User: What is the target, and where does the nanobody sit?

Reply: It is an oxidized purine nucleoside triphosphate hydrolase from Candidatus Campbellbacteria. The site combines helical surface with neighbouring loops. All structures and effects on binding here are computed, not measured.

User: These are the starting sequences, numbered sequentially rather than by an antibody scheme.

Target: MDENETFVEGVCCFFNCGFKTILAKKTRKIGAGLWNGYGGKKEGDETPEETCIRELYTEAGVWIIPKHLKKVGEIYFHNMKNGRTVFTFKVHIFFVIQWGGEVTESEEMATPTEFLKDNLPYDEMMPADAEWLPFIMRGEKIVAHVFQDIENNIKTGATIVETVESFEKAC

Nanobody: EVQLVESGGGLVQAGESLRLSCAASGSLPDDAQFGWYRQPPGKQREGVAAILTERVIEYAESVKGRFAISKANAKNTVYLQMNSLRPEDTAVYYCKVYDQDVDYWGQGTQVTVSS

Co-folded model of the target and the binder:
Amino acid sequence: MDENETFVEGVCCFFNCGFKTILAKKTRKIGAGLWNGYGGKKEGDETPEETCIRELYTEAGVWIIPKHLKKVGEIYFHNMKNGRTVFTFKVHIFFVIQWGGEVTESEEMATPTEFLKDNLPYDEMMPADAEWLPFIMRGEKIVAHVFQDIENNIKTGATIVETVESFEKAC
Amino acid sequence: EVQLVESGGGLVQAGESLRLSCAASGSLPDDAQFGWYRQPPGKQREGVAAILTERVIEYAESVKGRFAISKANAKNTVYLQMNSLRPEDTAVYYCKVYDQDVDYWGQGTQVTVSS
Repeated sequence: MDENETFVEGVCCFFNCGFKTILAKKTRKIGAGLWNGYGGKKEGDETPEETCIRELYTEAGVWIIPKHLKKVGEIYFHNMKNGRTVFTFKVHIFFVIQWGGEVTESEEMATPTEFLKDNLPYDEMMPADAEWLPFIMRGEKIVAHVFQDIENNIKTGATIVETVESFEKAC
Repeated sequence: EVQLVESGGGLVQAGESLRLSCAASGSLPDDAQFGWYRQPPGKQREGVAAILTERVIEYAESVKGRFAISKANAKNTVYLQMNSLRPEDTAVYYCKVYDQDVDYWGQGTQVTVSS
């Protein structure tokens, strides 16, 4: 837990269906009415992988274990008010490479739909998604920083994207 | 190869309790996941409860606070304690085990809750 800035952690997971992925429309909370991957905030002492496991079960009706996840990103959403960061939402991005069961509609995630990875519906997604998702969909691993207004999620600064080789820290 | 045998179903009055058991034959890995589904009359099968990790346990909203899933690792057995049963809990209840790449399902046990 970082000392000077409120730090919230969560995950966002994308099904890997070869050239396609599955998105669903969020029914509530930030991004309601927009297409998104599956995920949410960490609860308790969950690892990011455990958060994915829970969220995919509750939101998509599928079963996964940690080895079915491939980490592909860390996105820092800096939520700004009056030129200051109020809180940062760190989101771990995973591809889901294998799963049990069939993707189904849930109360929180409606209308699961396949999209081509190179033709996602960015005009119906969160404003910054077009700036980092294409890297991931092309198979790159990234760390990104998004600067957005806390009230309406409109960008307040340039998105920074860096391609990385791994997410392990140096010794 | 895993086989699942459910037991503990039956006919009960509204407000009563039942405890379902699901015994797994065969060897399961430590990361196997366990759950209960149900199929109400004329409806599709729906998730009821799941143990996804030792820390991640999930329930359908309609059963939270009334049902409890648990497991006895030494007996290779998962349980569903069903309290405060309602007529709408009437269904065939199925045990599920997810063992990495494979879904295993039991044959189902009937639970009927009369008013």

What does Thr53→Ile do in the binder's CDR2?

Reply: Thr53 only grazes the target's Glu50 and Ile53, yet the mutant ranks far worse than the starting baseline. It has no reliable pose, and such light contacts don't explain why.

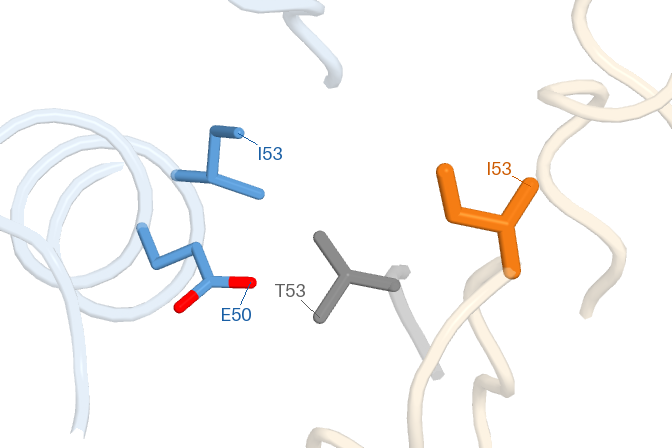
Thr53→Ile overlaid on the baseline pose near target Glu50 and Ile53, with the old side chain gray, the new orange and the target blue. In every panel, a dashed line is a polar contact in that particular model; the text follows the consensus of the predictions, so the two can differ.

User: And Glu58→Gln?

Reply: Glu58, also in CDR2, rests against the target's Arg54, Tyr57 and Thr58. The result is a large predicted loss, with no dependable placement. Glutamine is similar in size but uncharged, though that alone doesn't establish a cause.

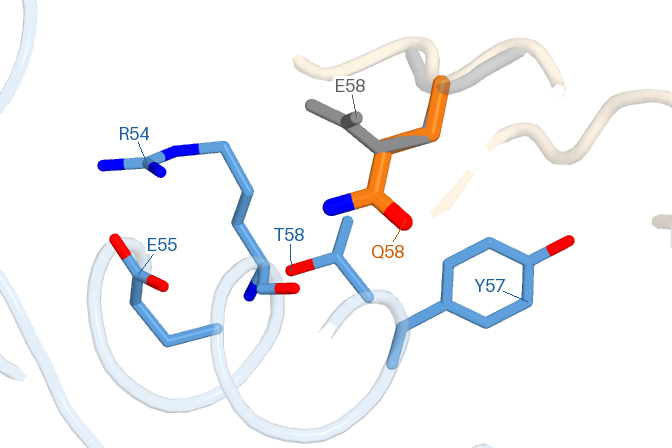
Glu58→Gln overlaid on the baseline pose, with target Arg54, Tyr57 and Thr58.

User: What about Leu52→Gln + Tyr98→Phe?

Reply: Leu52 in CDR2 packs against the target's Ile53, Tyr57 and Trp63. Tyr98 in CDR3 meets the target's Trp63, His68 and Gly100, hydrogen-bonding to that glycine's backbone. The pair ranks much worse, and its pose is uncertain. A polar amide on a hydrophobic patch could be responsible, as could the missing hydroxyl.

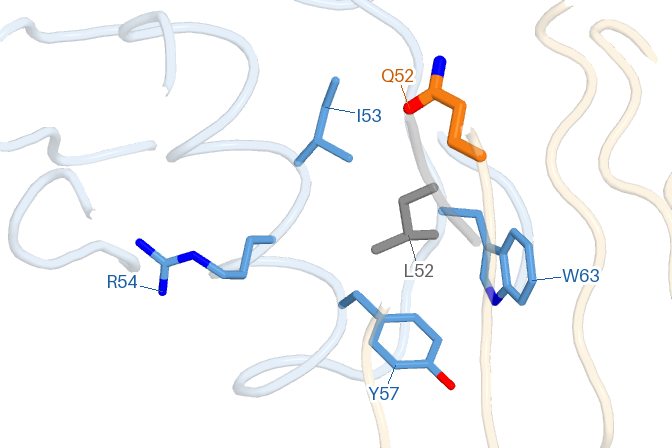
Leu52→Gln overlaid on the baseline pose, with target Ile53, Tyr57 and Trp63.

User: How does Gly35→Ile + Ala50→Ser fare?

Reply: Gly35 in CDR1 brushes the target's Trp63, while Ala50 in CDR2 lies against both that ring and target Tyr57. The predicted loss is large, and no convincing complex forms. Added bulk or polarity may be unwelcome beside these rings.

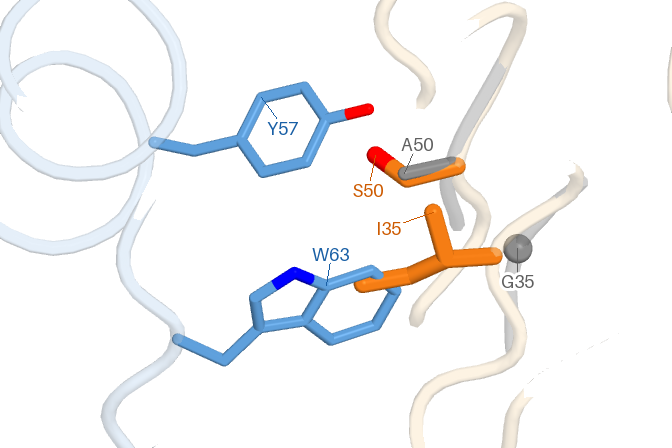
Gly35→Ile + Ala50→Ser overlaid on the baseline pose, with target Tyr57 and Trp63.

User: And Asp31→Gly + Leu52→Ile?

Reply: Asp31 in CDR1 skims the target's Ile65, and Leu52 covers the hydrophobic patch. This mutant ranks far worse, without a trustworthy pose. Glycine may loosen the loop, or isoleucine's branching may fit poorly; the two cannot be separated.

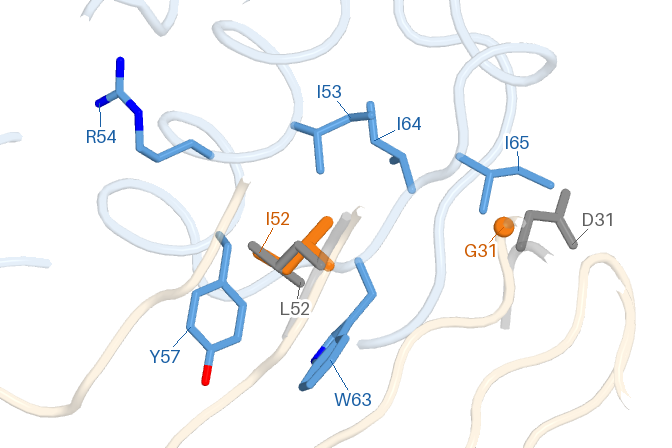
Asp31→Gly + Leu52→Ile, with target Ile53, Tyr57, Trp63 and Ile65.

User: What happens with Gln33→Val?

Reply: Gln33 in CDR1 packs on the target's Trp63 and Ile65 and hydrogen-bonds to its Ile64 backbone. The change brings a predicted gain and joins the baseline. Valine gives up the bond but keeps the packing, which probably suits these nonpolar neighbours. Elsewhere, binder Arg55 adds a salt bridge to target Asp45, while binder Tyr98 loses its hydrogen bond.

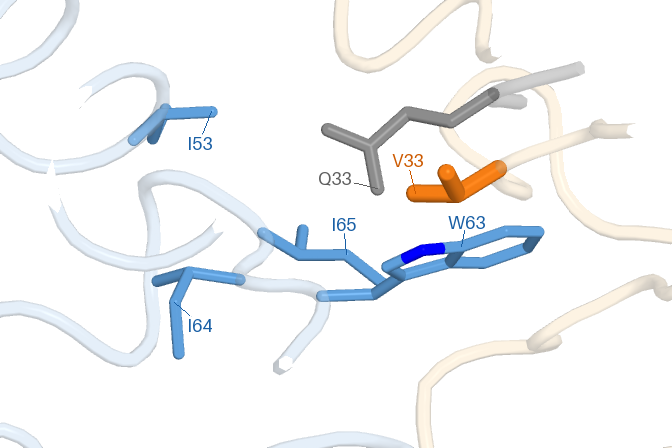
Gln33→Val, with target Trp63, Ile64 and Ile65.

User: And Tyr98→Phe alone?

Reply: Tyr98 now touches the target's Trp63, Ile65, Trp99 and Gly100. The mutant ranks worse. Phenylalanine still packs widely, but binder Ala50 and Leu52 lose contact with Trp63. The hydroxyl may help seat the binder even without a steady hydrogen bond.

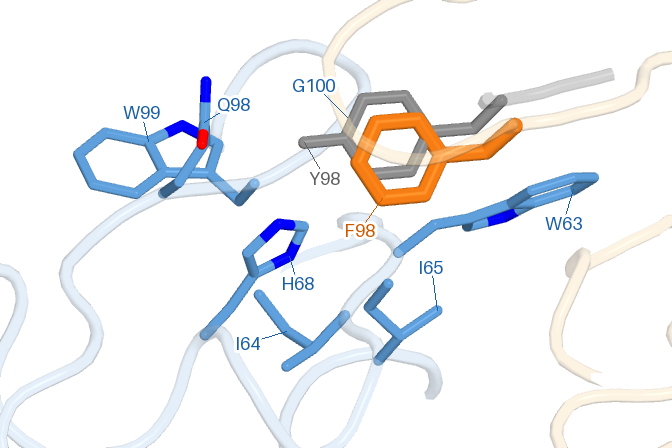
Tyr98→Phe, with target Trp63, His68, Trp99 and Gly100.

User: What does Glu58→Val do?

Reply: In this baseline, Glu58 contacts the target's Arg54 and Tyr57. The mutant ranks better, so the change is carried forward. Valine touches only Tyr57, and a compact nonpolar group may suit that ring. The charge is evidently dispensable, leaving glutamine's earlier loss unexplained.

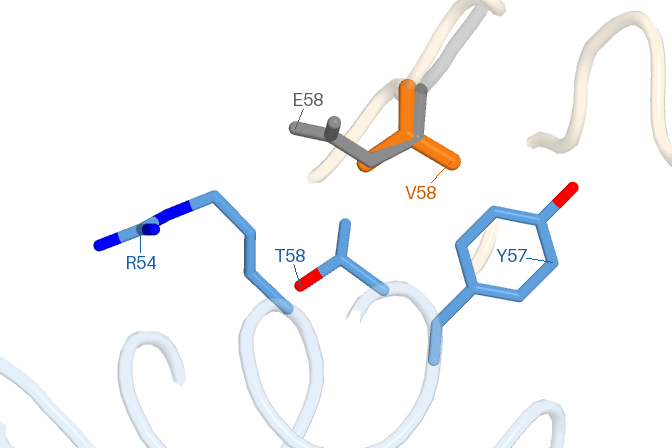
Glu58→Val, with target Arg54, Tyr57 and Thr58.

User: How about Asp99→Tyr?

Reply: Asp99 in CDR3 has no persistent contact with the target. Replacing it gives a large predicted loss. Tyrosine finds no steady partner either, but neighbouring binder Gln100 loses its contacts with target Ile65, Lys67 and Gln98. Despite new contacts by binder Tyr98 and Asp101, the loop may be less well arranged.

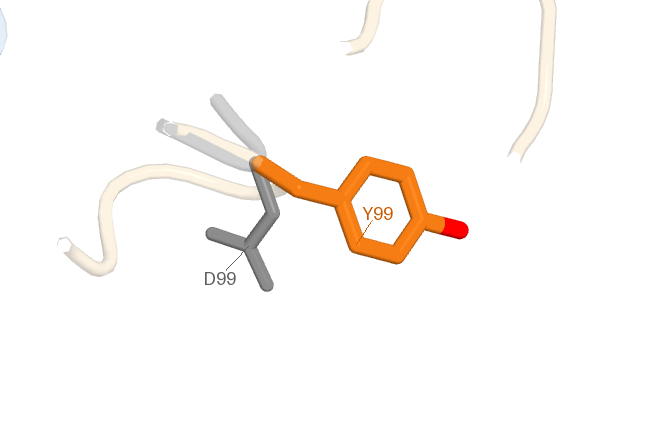
Asp99→Tyr, with no target residue near enough to draw.

User: And Val33→Gln + Phe34→Met?

Reply: Val33 lies against the target's Trp63 and Ile65, and adjacent Phe34 just reaches Trp63. Together the changes give a predicted gain and enter the baseline. Gln33 recovers its bond to the target's Ile64 backbone, and binder Tyr98 its bond to target Gly100, while Met34 stays marginal. Those bonds may help, but neither change can be credited alone.

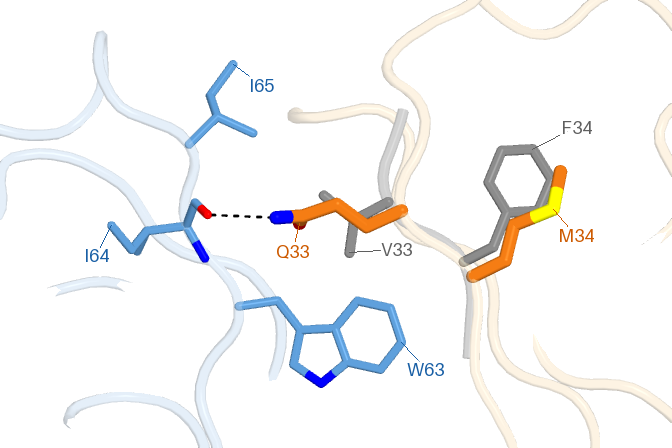
Val33→Gln + Phe34→Met, with target Trp63, Ile64 and Ile65.

User: What about Leu52→Ile + Asp101→Ser?

Reply: Leu52 spans the target's Ile53, Tyr57 and Trp63, while Asp101 in CDR3 grazes target Gln98. The combination ranks much worse. Isoleucine misses Tyr57, serine has no lasting contact, and binder Tyr98 loses its hydrogen bond. Both mutants carrying this isoleucine suggest that leucine's shape matters, though neither isolates it.

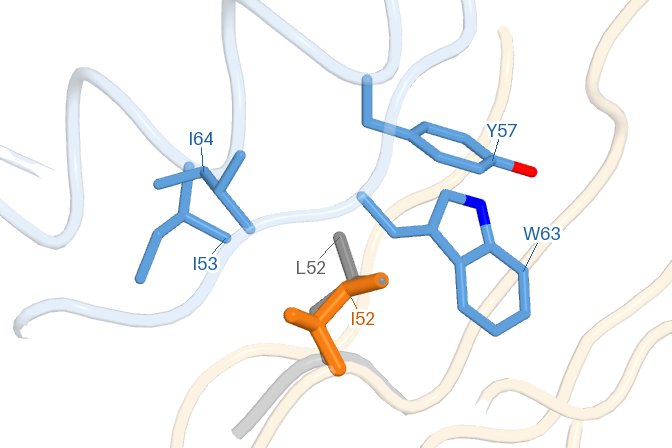
Leu52→Ile, with target Ile53, Tyr57 and Trp63.

User: And Leu52→Tyr?

Reply: This replaces the leucine on those same three target residues. A large predicted loss follows, with no credible pose. The ring is probably too bulky for a space that fits leucine closely.

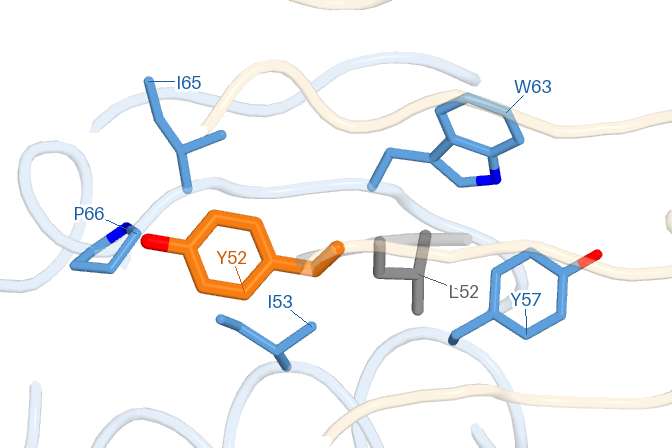
Leu52→Tyr, with target Ile53, Tyr57 and Trp63.

User: How does Gln33→Tyr do?

Reply: Gln33 sits on the target's Trp63 and Ile65, bonded to the Ile64 backbone. The mutant ranks far worse and cannot be placed reliably. Since valine also lacks that bond and was accepted, crowding seems the likelier cause.

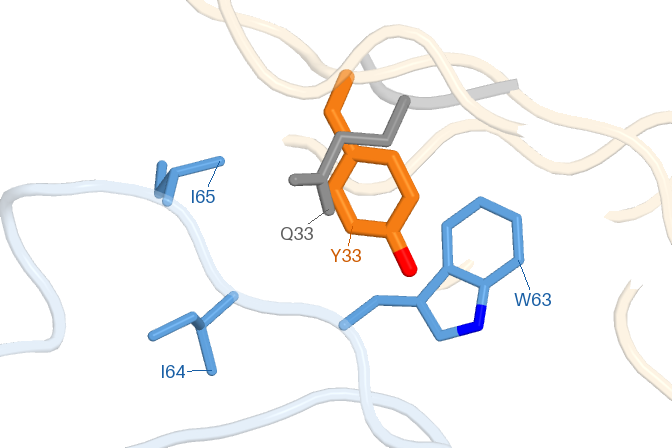
Gln33→Tyr, with target Trp63, Ile64 and Ile65.

User: And Met34→Val?

Reply: Met34 makes only glancing contact with the target's Trp63. The ranking is essentially unchanged, and the baseline keeps methionine. Valine touches just as lightly, and CDR3 trades some contacts for others, suggesting that this position has some latitude.

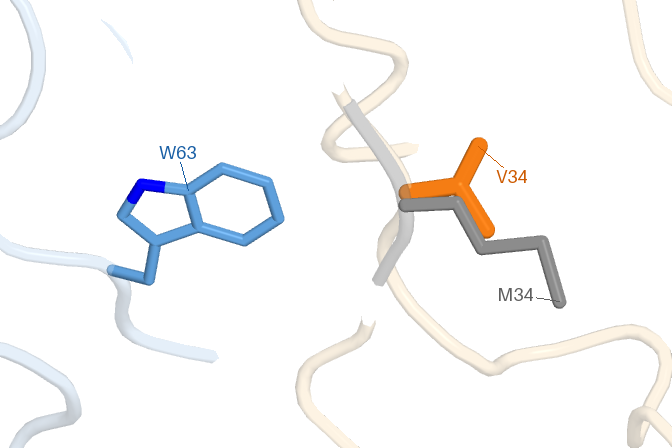
Met34→Val, with target Trp63.

User: What about Gln33→Tyr + Tyr98→Phe?

Reply: Both original residues pack on the target's Trp63 and bond to its backbone, Gln33 at Ile64 and Tyr98 at Gly100. The predicted loss is large. The new rings still touch Trp63, but both bonds vanish, as does one from binder Tyr37 to Trp63. Extra aromatic surface apparently cannot replace them, and each change already ranked worse alone.

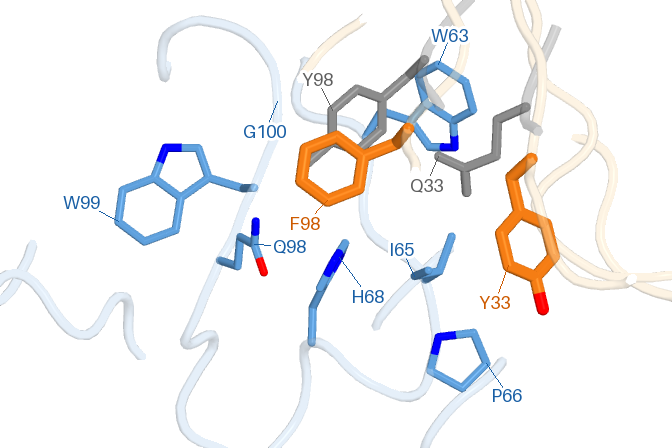
Gln33→Tyr + Tyr98→Phe, with target Trp63, Ile65, His68 and Gly100.

User: And Gly35→Tyr?

Reply: Gly35 lies at the edge of contact with the target's Trp63. This mutant ranks much worse, with an unresolved pose. As the earlier pair containing isoleucine hinted, there may be little room for a side chain here.

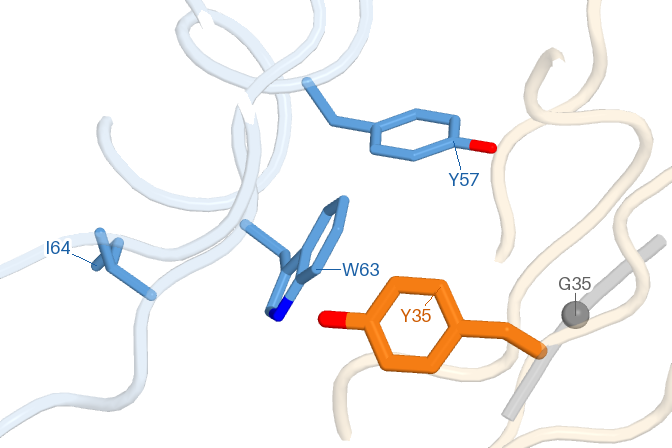
Gly35→Tyr, with target Tyr57, Trp63 and Ile64.

User: Which design is best overall?

Reply: The one carrying Phe34→Met + Glu58→Val, with Gln33 restored. It ranks far better than the start, and its interface is predicted with confidence.

Final nanobody: EVQLVESGGGLVQAGESLRLSCAASGSLPDDAQMGWYRQPPGKQREGVAAILTERVIVYAESVKGRFAISKANAKNTVYLQMNSLRPEDTAVYYCKVYDQDVDYWGQGTQVTVSS

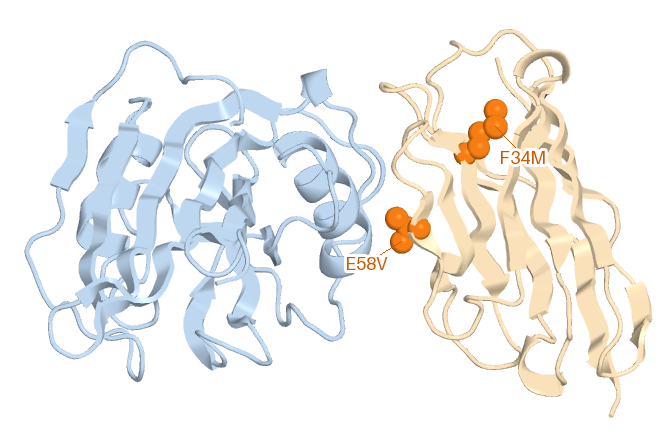
The final complex, with the target pale blue, the binder pale orange and side chains differing from the start as orange spheres.

User: So what does this target want from a binder?

Reply: The predictions favor a close fit around the target's Trp63, which is surrounded by binder Gln33, Tyr37, Ala50, Leu52, Lys96 and Tyr98. They favor leucine at binder position 52, reaching target Ile53 and Tyr57, and valine at 58 against Tyr57, with positions 35 and 50 kept small. Position 33 accepts glutamine or valine, depending on context, and 98 prefers tyrosine, which can bond to the target's Gly100 backbone.

At the rim, binder Arg55 forms salt bridges with target Asp45 and Glu50, Val56 packs on target Glu50 and Arg54, and Gln100 and Asp103 bond to the target's Gln98 and Gly101. These positions were never varied, so their importance is inferred.

The predictions argue against tyrosine at binder positions 33, 35, 52 or 99, phenylalanine at 98, glutamine at 58 and isoleucine at 53. Even a residue with little or no target contact can be costly to change.